Engineering a nanobody against a Zunongwangia phosphohydrolase

The target is a metal-dependent phosphohydrolase from Zunongwangia: MLIDEVKSYCEELLSSQSCKEMSFHNLEHTRDVVANIKTIGKSMGLSASFMEPVIIAGWFHDTGFLKSYKEHEKYSAVFAYQFLSAKDWPIEKIKIVTNCIQSTHMPQEPCCLEAEVLCDADIFHLGTSKFIGRNQLLRKEWEEKLRQQYGEESWLRLNIQFLSQQHFFTHYGRTILAQGKCQNINFLKNKLIKITKSASAKMKSNCA

The starting binder is a nanobody, numbered sequentially along its chain: EVQLVESGGGLVQAGGSLRLSCVASGIISDDDAIAWYRQPPGNERDWVATIFEELIMYADSVKGRFTVSRDNAKNTLYLQMNSLEPEDTATYYCWDFFEDIWGQGTLVTVSS

Predicted structure:
């Protein structure tokens, strides 16, 4: 089965030492994204034939990190194209896969349901209780790969802004995941209030 | 806007060789993905080869006979075709993956 071949191929690529050292964009993330695609598709009653190119896109979508941290989506899309071309897939079906992958580039602007499913699957954790743990892994990866250091307040403000601006595209995302995202935003805002209240209290006592 | 122009097609005897060129109007770099396709008379376009950085892939039907190369200084992609067979008769196109732009094609006819 083609999906099984894609899975084996991508698991081997993503098992490299450079991918193992990535705290967020690793093989486990890709496995989670593929599982999320299936969850969304099942919830929305999407057929197996509709889902096949989306699942393939999910397996390939982060393989481009092997070549470049920045703009990895374009490398991922070419890797998927080359693999599927060698399997004699028609170019029109391959374009569905590669368009889905390229749509994961931030800010996400999917133009079809297939791409919407992958985009929501890629940020699925924003709408779940796994968000805080996954977010700490992303912070660690950015500090290592982008040579940036974040204080607690600046990280909270960055993520509150990002979650507030980011939206889910599928019906499942807009109904089920959006509720969890709202809870995560409130958690971050409450944490920010505690930090700024402490700072405000010190400021008031100093300004007598 | 990138434009692609193929050249080098023509009539050749079976067993012969031919080199096609694909010249881009814009700058081509190693991080561009460019492919060769061919369309036999009355048929759909078939994938021939793709070059992306150091990775070059070929269709099984042309492996060992065709070679793709790139000259970034000239913004040119080449397709060297050896041991040509009548089945290789087709219009050959180059395609820019990221821009989704096709050239106009160059006709190759292999006579028996």
């Amino acid at each position: 089965m083609l999906i099984d071949e894609v899975k084996s191929y991508c698991e081997e690529l993503l098992s490299s030492q450079s991918c193992k050292e990535m705290s967020f964009h690793n093989l486990e993330h890709t496995r989670d994204v593929v599982a999320n695609i299936k969850t969304i598709g099942k919830s929305m009653g999407l057929s197996a034939s509709f889902m096949e190119p989306v699942i393939i896109a999910g397996w390939f979508h982060d393989t481009g990190f092997l070549k470049s941290y920045k703009e990895h989506e374009k490398y991922s899309a070419v890797f998927a194209y080359q693999f599927l071309s060698a399997k004699d897939w028609p170019i029109e079906k391959i374009k569905i896969v590669t368009n889905c992958i390229q749509s994961t580039h931030m800010p996400q602007e999917p133009c079809c349901l297939e791409a919407e499913v992958l985009c929501d699957a890629d940020i699925f954790h924003l709408g779940t209780s796994k968000f805080i743990g996954r977010n700490q892994l992303l912070r660690k990866e950015w500090e290592e790969k982008l040579r940036q250091q974040y204080g607690e307040e600046s990280w909270l403000r960055l993520n509150i802004q990002f979650l507030s601006q980011q939206h889910f595209f599928t019906h499942y995302g807009r109904t089920i995941l959006a509720q969890g995202k709202c809870q995560n935003i409130n958690f971050l805002k409450n944490k920010l209030i505690k930090i700024t209240k402490s700072a405000s209290a010190k400021m008031k006592s100093n300004c007598a | 806007e990138v434009q692609l122009v193929e050249s080098g097609g023509g009539l050749v005897q079976a067993g012969g060789s031919l080199r096609l060129s694909c010249v881009a109007s814009g700058i081509i770099s190693d991080d561009d993905a460019i492919a060769w396709y061919r369309q036999p008379p009355g048929n759909e376009r078939d994938w021939v080869a793709t070059i992306f950085e150091e990775l070059i892939m070929y269709a099984d039907s042309v492996k060992g006979r065709f070679t793709v190369s790139r000259d970034n200084a000239k913004n040119t992609l080449y397709l060297q075709m050896n041991s040509l067979e009548p089945e290789d008769t087709a219009t050959y196109y180059c395609w820019d993956f990221f821009e989704d732009i096709w050239g106009q094609g160059t006709l190759v006819t292999v006579s028996s």

All structures and binding effects here are model predictions, and experiments might show something different.

The first trial combines F52Y, E53H and M57N in the binder's CDR2 with W95M in CDR3, and it is predicted to boost binding greatly. Y52 keeps the old phenylalanine's contacts with target Y75 and V78, exchanging F79 for K74. H53 rests against target Y75, giving up the glutamate's hydrogen bond to that residue and its salt bridge with K67. N57, like the methionine, lies against target Q82. Whereas W95 packs against target Y81 and I91, the slimmer M95 only grazes I91 and K95. Binder A35 now reaches Y81, so the surfaces may fit together better, although no single mutation can be credited. This variant becomes the working design.

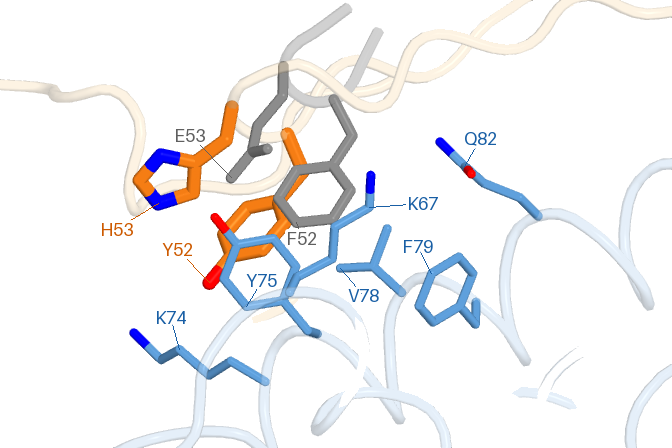
F52Y and E53H near target K67, K74, Y75 and V78, with old side chains in gray, new ones in orange and target residues in blue. The close-ups each come from a single predicted structure, whose polar contacts are dashed; the text follows the consensus of the predictions, so the two can differ.

The second trial pairs Y52F with F97L in CDR3, and predicted binding is essentially unchanged. F52 touches the same target residues as the tyrosine, K74, Y75 and V78, which suggests that the ring matters more than its hydroxyl. L97 holds on to target Y81 but loses T98. Neither mutation is kept.

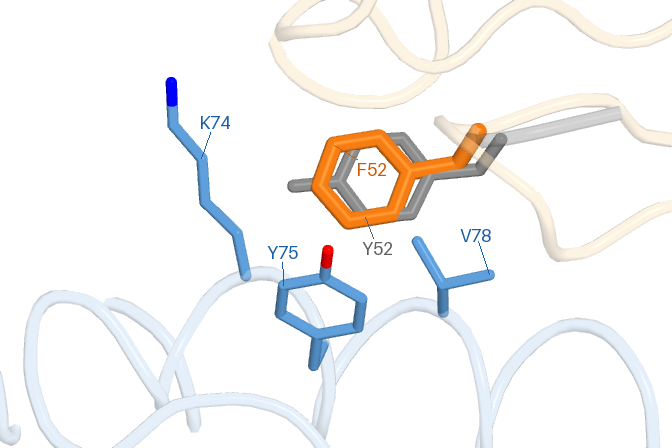
Y52F beside target K74, Y75 and V78.

The third trial, H53F with M95W, comes out far behind in the prediction. F53 lies against target Y75 much as the histidine does. The restored tryptophan regains target Y81, but binder A35 loses it, and binder T50 loses target Q82. This reverses shifts seen in the first trial, hinting that bulk at position 95 holds neighboring residues off the target. H53F could also be responsible, and both mutations are dropped.

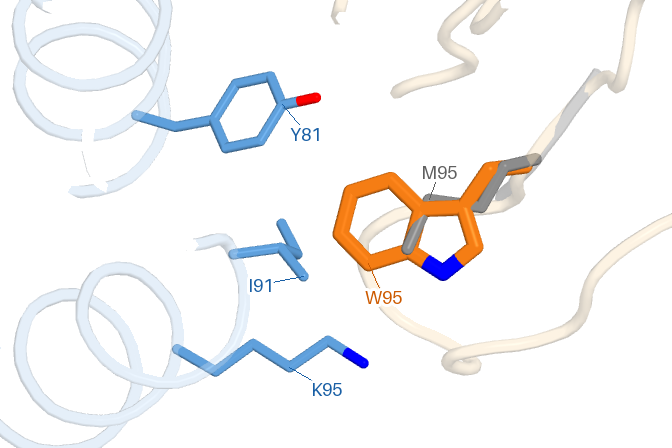
M95W with target Y81, I91 and K95.

In the fourth trial, N57K alone is predicted to diminish binding sharply. The long lysine leaves target Q82 to form a salt bridge with D88 and a hydrogen bond to the backbone of S85. The whole binder shifts, breaking the hydrogen bond from its Y37 to target Y81 and the salt bridge from its D31 to target K74. The new charge pair apparently comes at the expense of a better pose, so N57 stays.

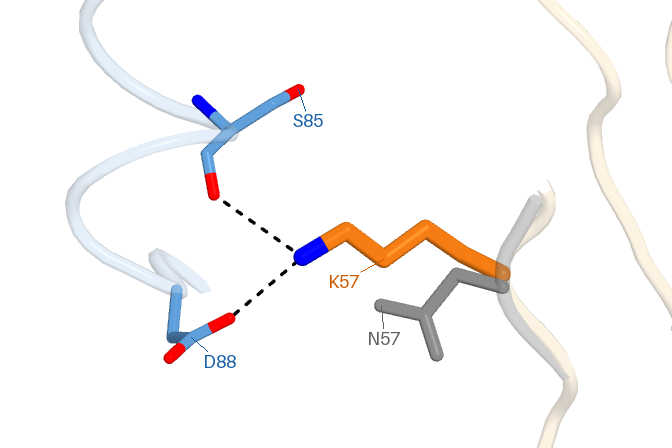
N57K near target S85 and D88, with the old binder superimposed on the new pose.

The fifth trial introduces T50W, H53V and L55R in CDR2 and F98D in CDR3, and it ranks far worse. No reliable pose emerges, so only the old contacts can be read. On the target, T50 sits against Y81 and Q82, H53 against Y75, L55 across K67, Y75, V78 and F79, and F98 against K74, A77, V78 and Q102. Putting charges on this largely nonpolar surface is a plausible cause, as is crowding by the tryptophan. The working design stands.

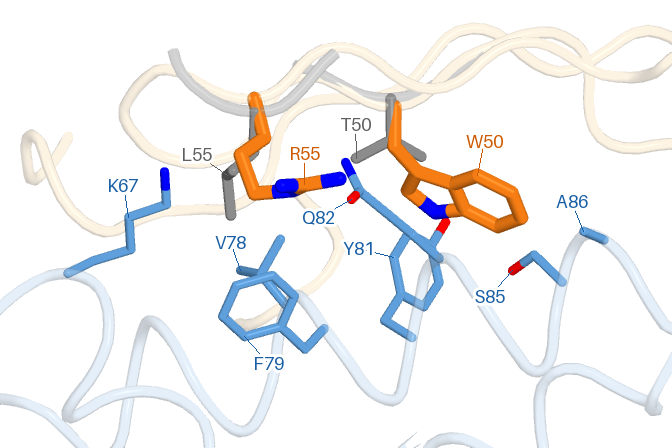
L55R and T50W near target K67, F79, Y81 and Q82, with the variant overlaid on the earlier design's pose.

The sixth trial makes A33F in CDR1, and the predicted effect is strongly negative. The alanine only brushes target V78, while the phenylalanine packs against both V78 and Y81. However, binder A35, T50 and Y52 lose their contacts with target Y81, Q82 and K74, respectively. The ring probably acts as a wedge between the surfaces, and the alanine is retained.

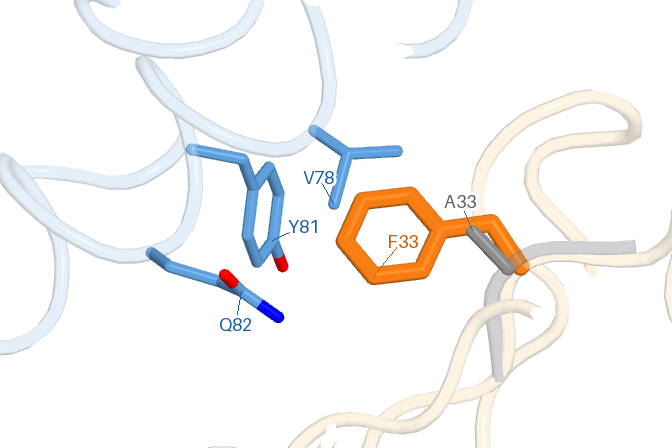
A33F with target V78, Y81 and Q82.

The seventh trial joins E54D in CDR2 with E99K in CDR3, and the variant is predicted to bind better. D54 preserves the salt bridge with target K67 on a shorter, less flexible side chain. Position 99 has no lasting contact with the target as either glutamate or lysine. Binder D31 also settles against target K74, but these small differences do not reveal which mutation helps. Both enter the working design.

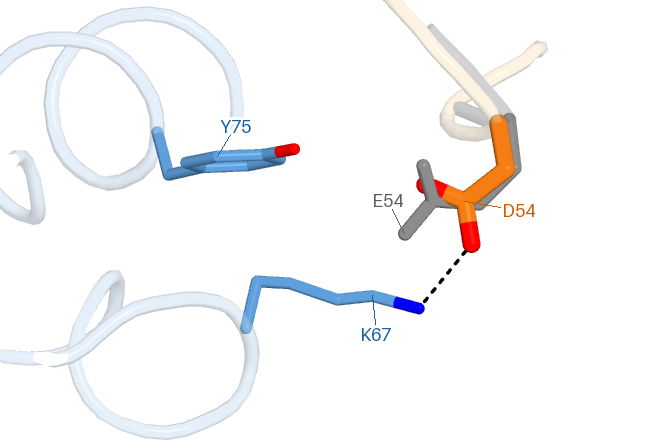
E54D beside target K67 and Y75.

The eighth trial, Y52K with L55I, ranks far worse and yields no dependable pose. In the working design, both binder residues cover target Y75 and V78. Lysine removes an aromatic ring and may bring a positive charge close to target K74, while isoleucine branches nearer the backbone than leucine and may fit poorly. Either could explain the loss, and neither is carried forward.

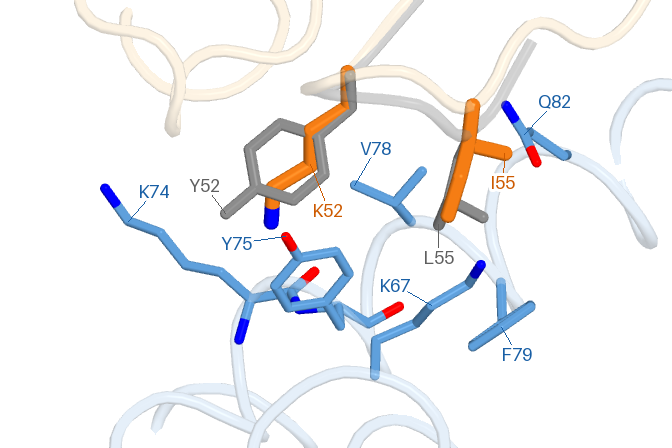
L55I and Y52K near target K74, Y75, V78 and F79, with the variant overlaid on the earlier design's pose.

The ninth trial tests D31W in CDR1, which is predicted to diminish binding greatly. The aspartate forms a salt bridge with target K74, despite lying near the like charge of E71. Tryptophan removes that repulsion but makes only glancing contact with K74. The salt bridge seems to be worth more than the repulsion costs, so D31 remains.

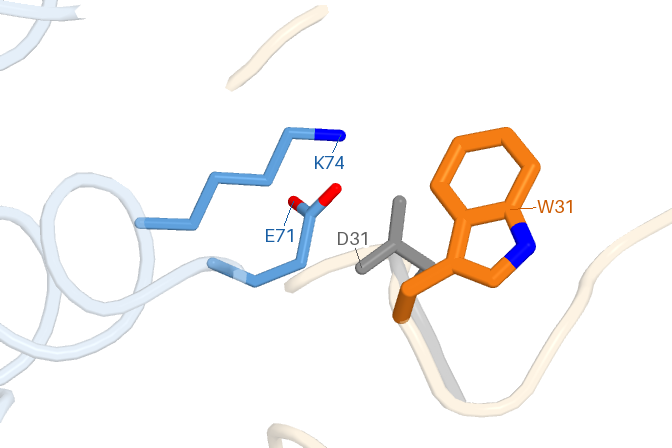
D31W near target E71 and K74.

In the tenth trial, D31R also comes out far behind in the prediction. Arginine trades the salt bridge with target K74 for one with E71, while binder L55 slips off target K67 and Y75. Together with D31W, this suggests that the pairing with K74 helps seat the binder in a way that a bridge to E71 cannot. The aspartate is again kept.

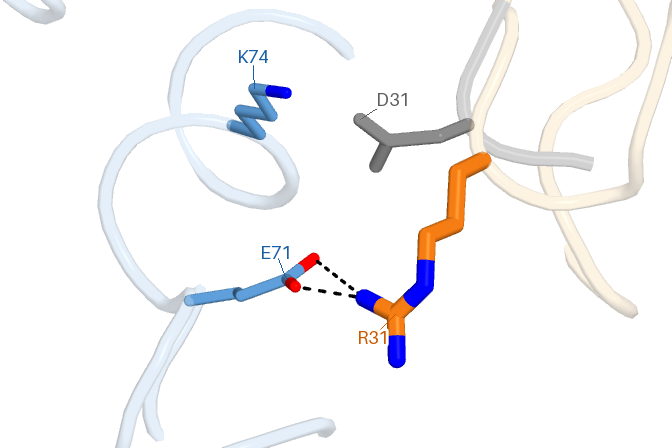
D31R near target E71 and K74.

The eleventh trial makes I34M in CDR1, and the predicted effect is positive. Neither side chain touches the target consistently, and binder A35 actually loses its contact with target Y81, so the contacts do not explain the gain. An effect on the nanobody's internal packing is one possibility. M34 joins the working design.

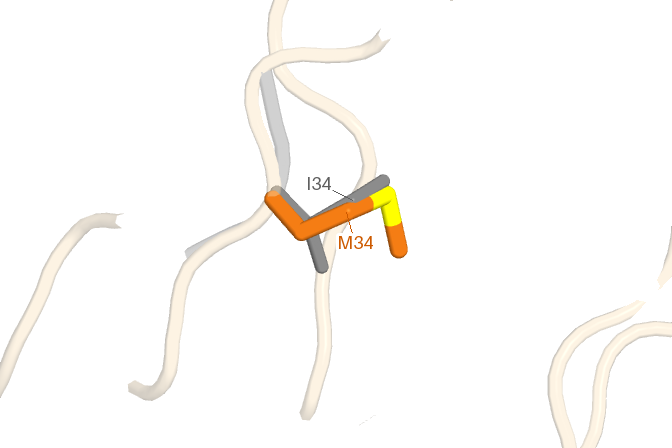
I34M, with no target residue close enough to be drawn.

The twelfth trial combines A33I, H53W, L55R and F97L across the three binder loops, and it is predicted to bind far worse. The variant has no trustworthy pose. It enlarges the residues facing target V78 and Y75, and shrinks the one lying against target Y81, K95 and T98. It also puts a charge in place of L55, which covers a nonpolar patch and now hydrogen-bonds through its backbone to target Q82. F97L was tolerated alongside Y52F, making the other mutations likelier causes. All are discarded.

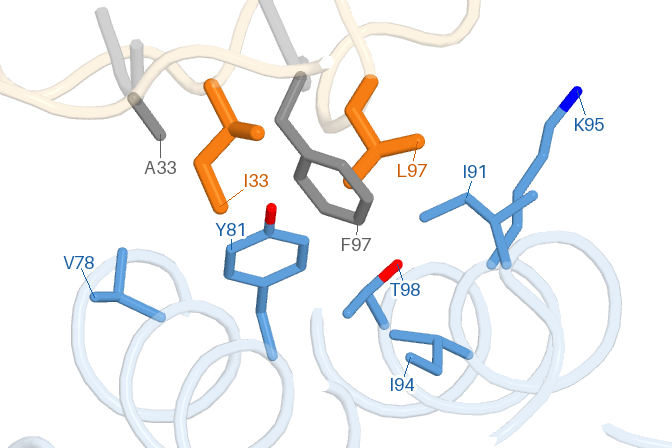
F97L and A33I near target V78, Y81, K95 and T98.

The thirteenth trial pairs L55Y with D100A in CDR3 and ranks far worse, again without a reliable pose. Alanine cannot maintain the aspartate's salt bridge with target K95, and tyrosine may be too large for the leucine's place against target Y75, V78 and F79. The two effects cannot be separated, and the working design is unchanged.

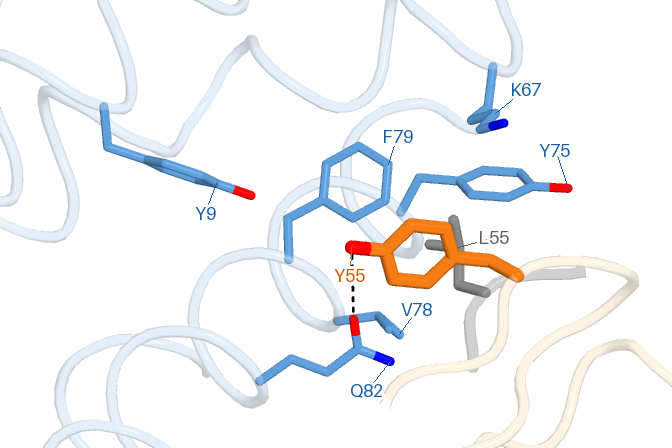
L55Y among target K67, Y75, V78, F79 and Q82.

In the fourteenth trial, D100E leaves predicted binding about level. Glutamate keeps the salt bridge with target K95 and also packs against that lysine, while binder L55 loses its backbone hydrogen bond to target Q82. Either acid appears to serve here, and D100 stays.

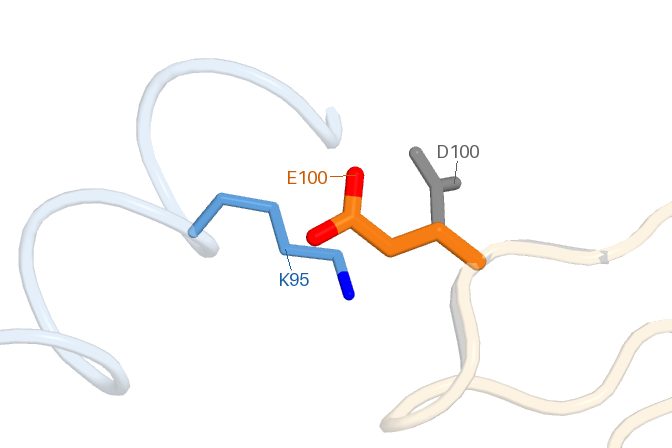
D100E beside target K95.

The fifteenth trial brings together D31Y, Y52G, L55G and F97L, and the predicted effect is strongly negative. No convincing pose is found. D31Y removes the charge that pairs with target K74, and F97L reduces the side chain facing target Y81 and T98. The glycines strip away side chains covering target Y75 and V78 and may loosen CDR2. These losses probably add up, and none of the mutations is adopted.

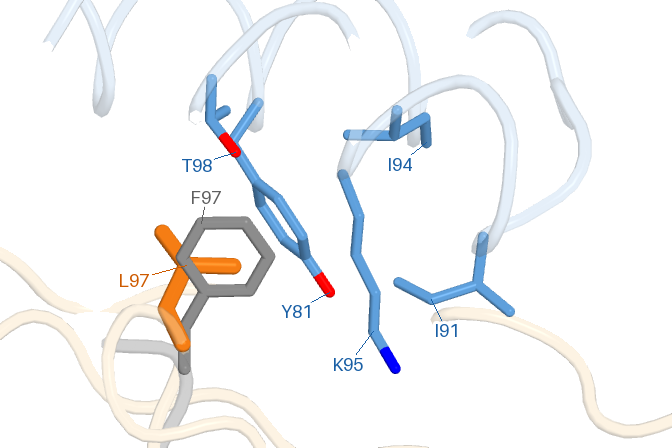
F97L near target Y81, K95 and T98.

The best design overall carries I34M, F52Y, E53H, E54D, M57N, W95M and E99K. It has a confidently modelled interface and is predicted to bind far better than the starting nanobody.

Its sequence is: EVQLVESGGGLVQAGGSLRLSCVASGIISDDDAMAWYRQPPGNERDWVATIYHDLINYADSVKGRFTVSRDNAKNTLYLQMNSLEPEDTATYYCMDFFKDIWGQGTLVTVSS

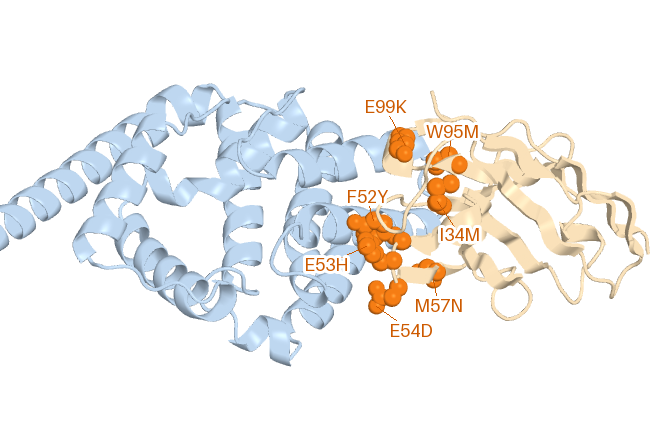
The final complex, with the target in pale blue, the binder in pale orange and side chains that differ from the start as orange spheres.

Against this target, the predictions favor close nonpolar packing on the helical surface around Y75, V78, F79 and Y81. The binder supplies it with an aromatic ring at 52, histidine at 53, leucine at 55 and hydrophobic residues at 97 and 98. Every variant that replaces L55 loses its pose, although each carries other mutations too. The binder's framework extends the interface, with Y37 hydrogen-bonding to target Y81, W47 against S85 and A86, and W102 against I91.

Around this patch, the predictions favor acidic binder residues facing target lysines: D31 with K74, D54 with K67, and aspartate or glutamate at 100 with K95. They also favor a small residue at binder position 33, neutral asparagine at 57, methionine at 34 and, less certainly, methionine over tryptophan at 95. The changes to avoid are added bulk at 33, loss of the acid at 31 and lysine at 57, since new contacts made at these positions are predicted to cost more than they bring.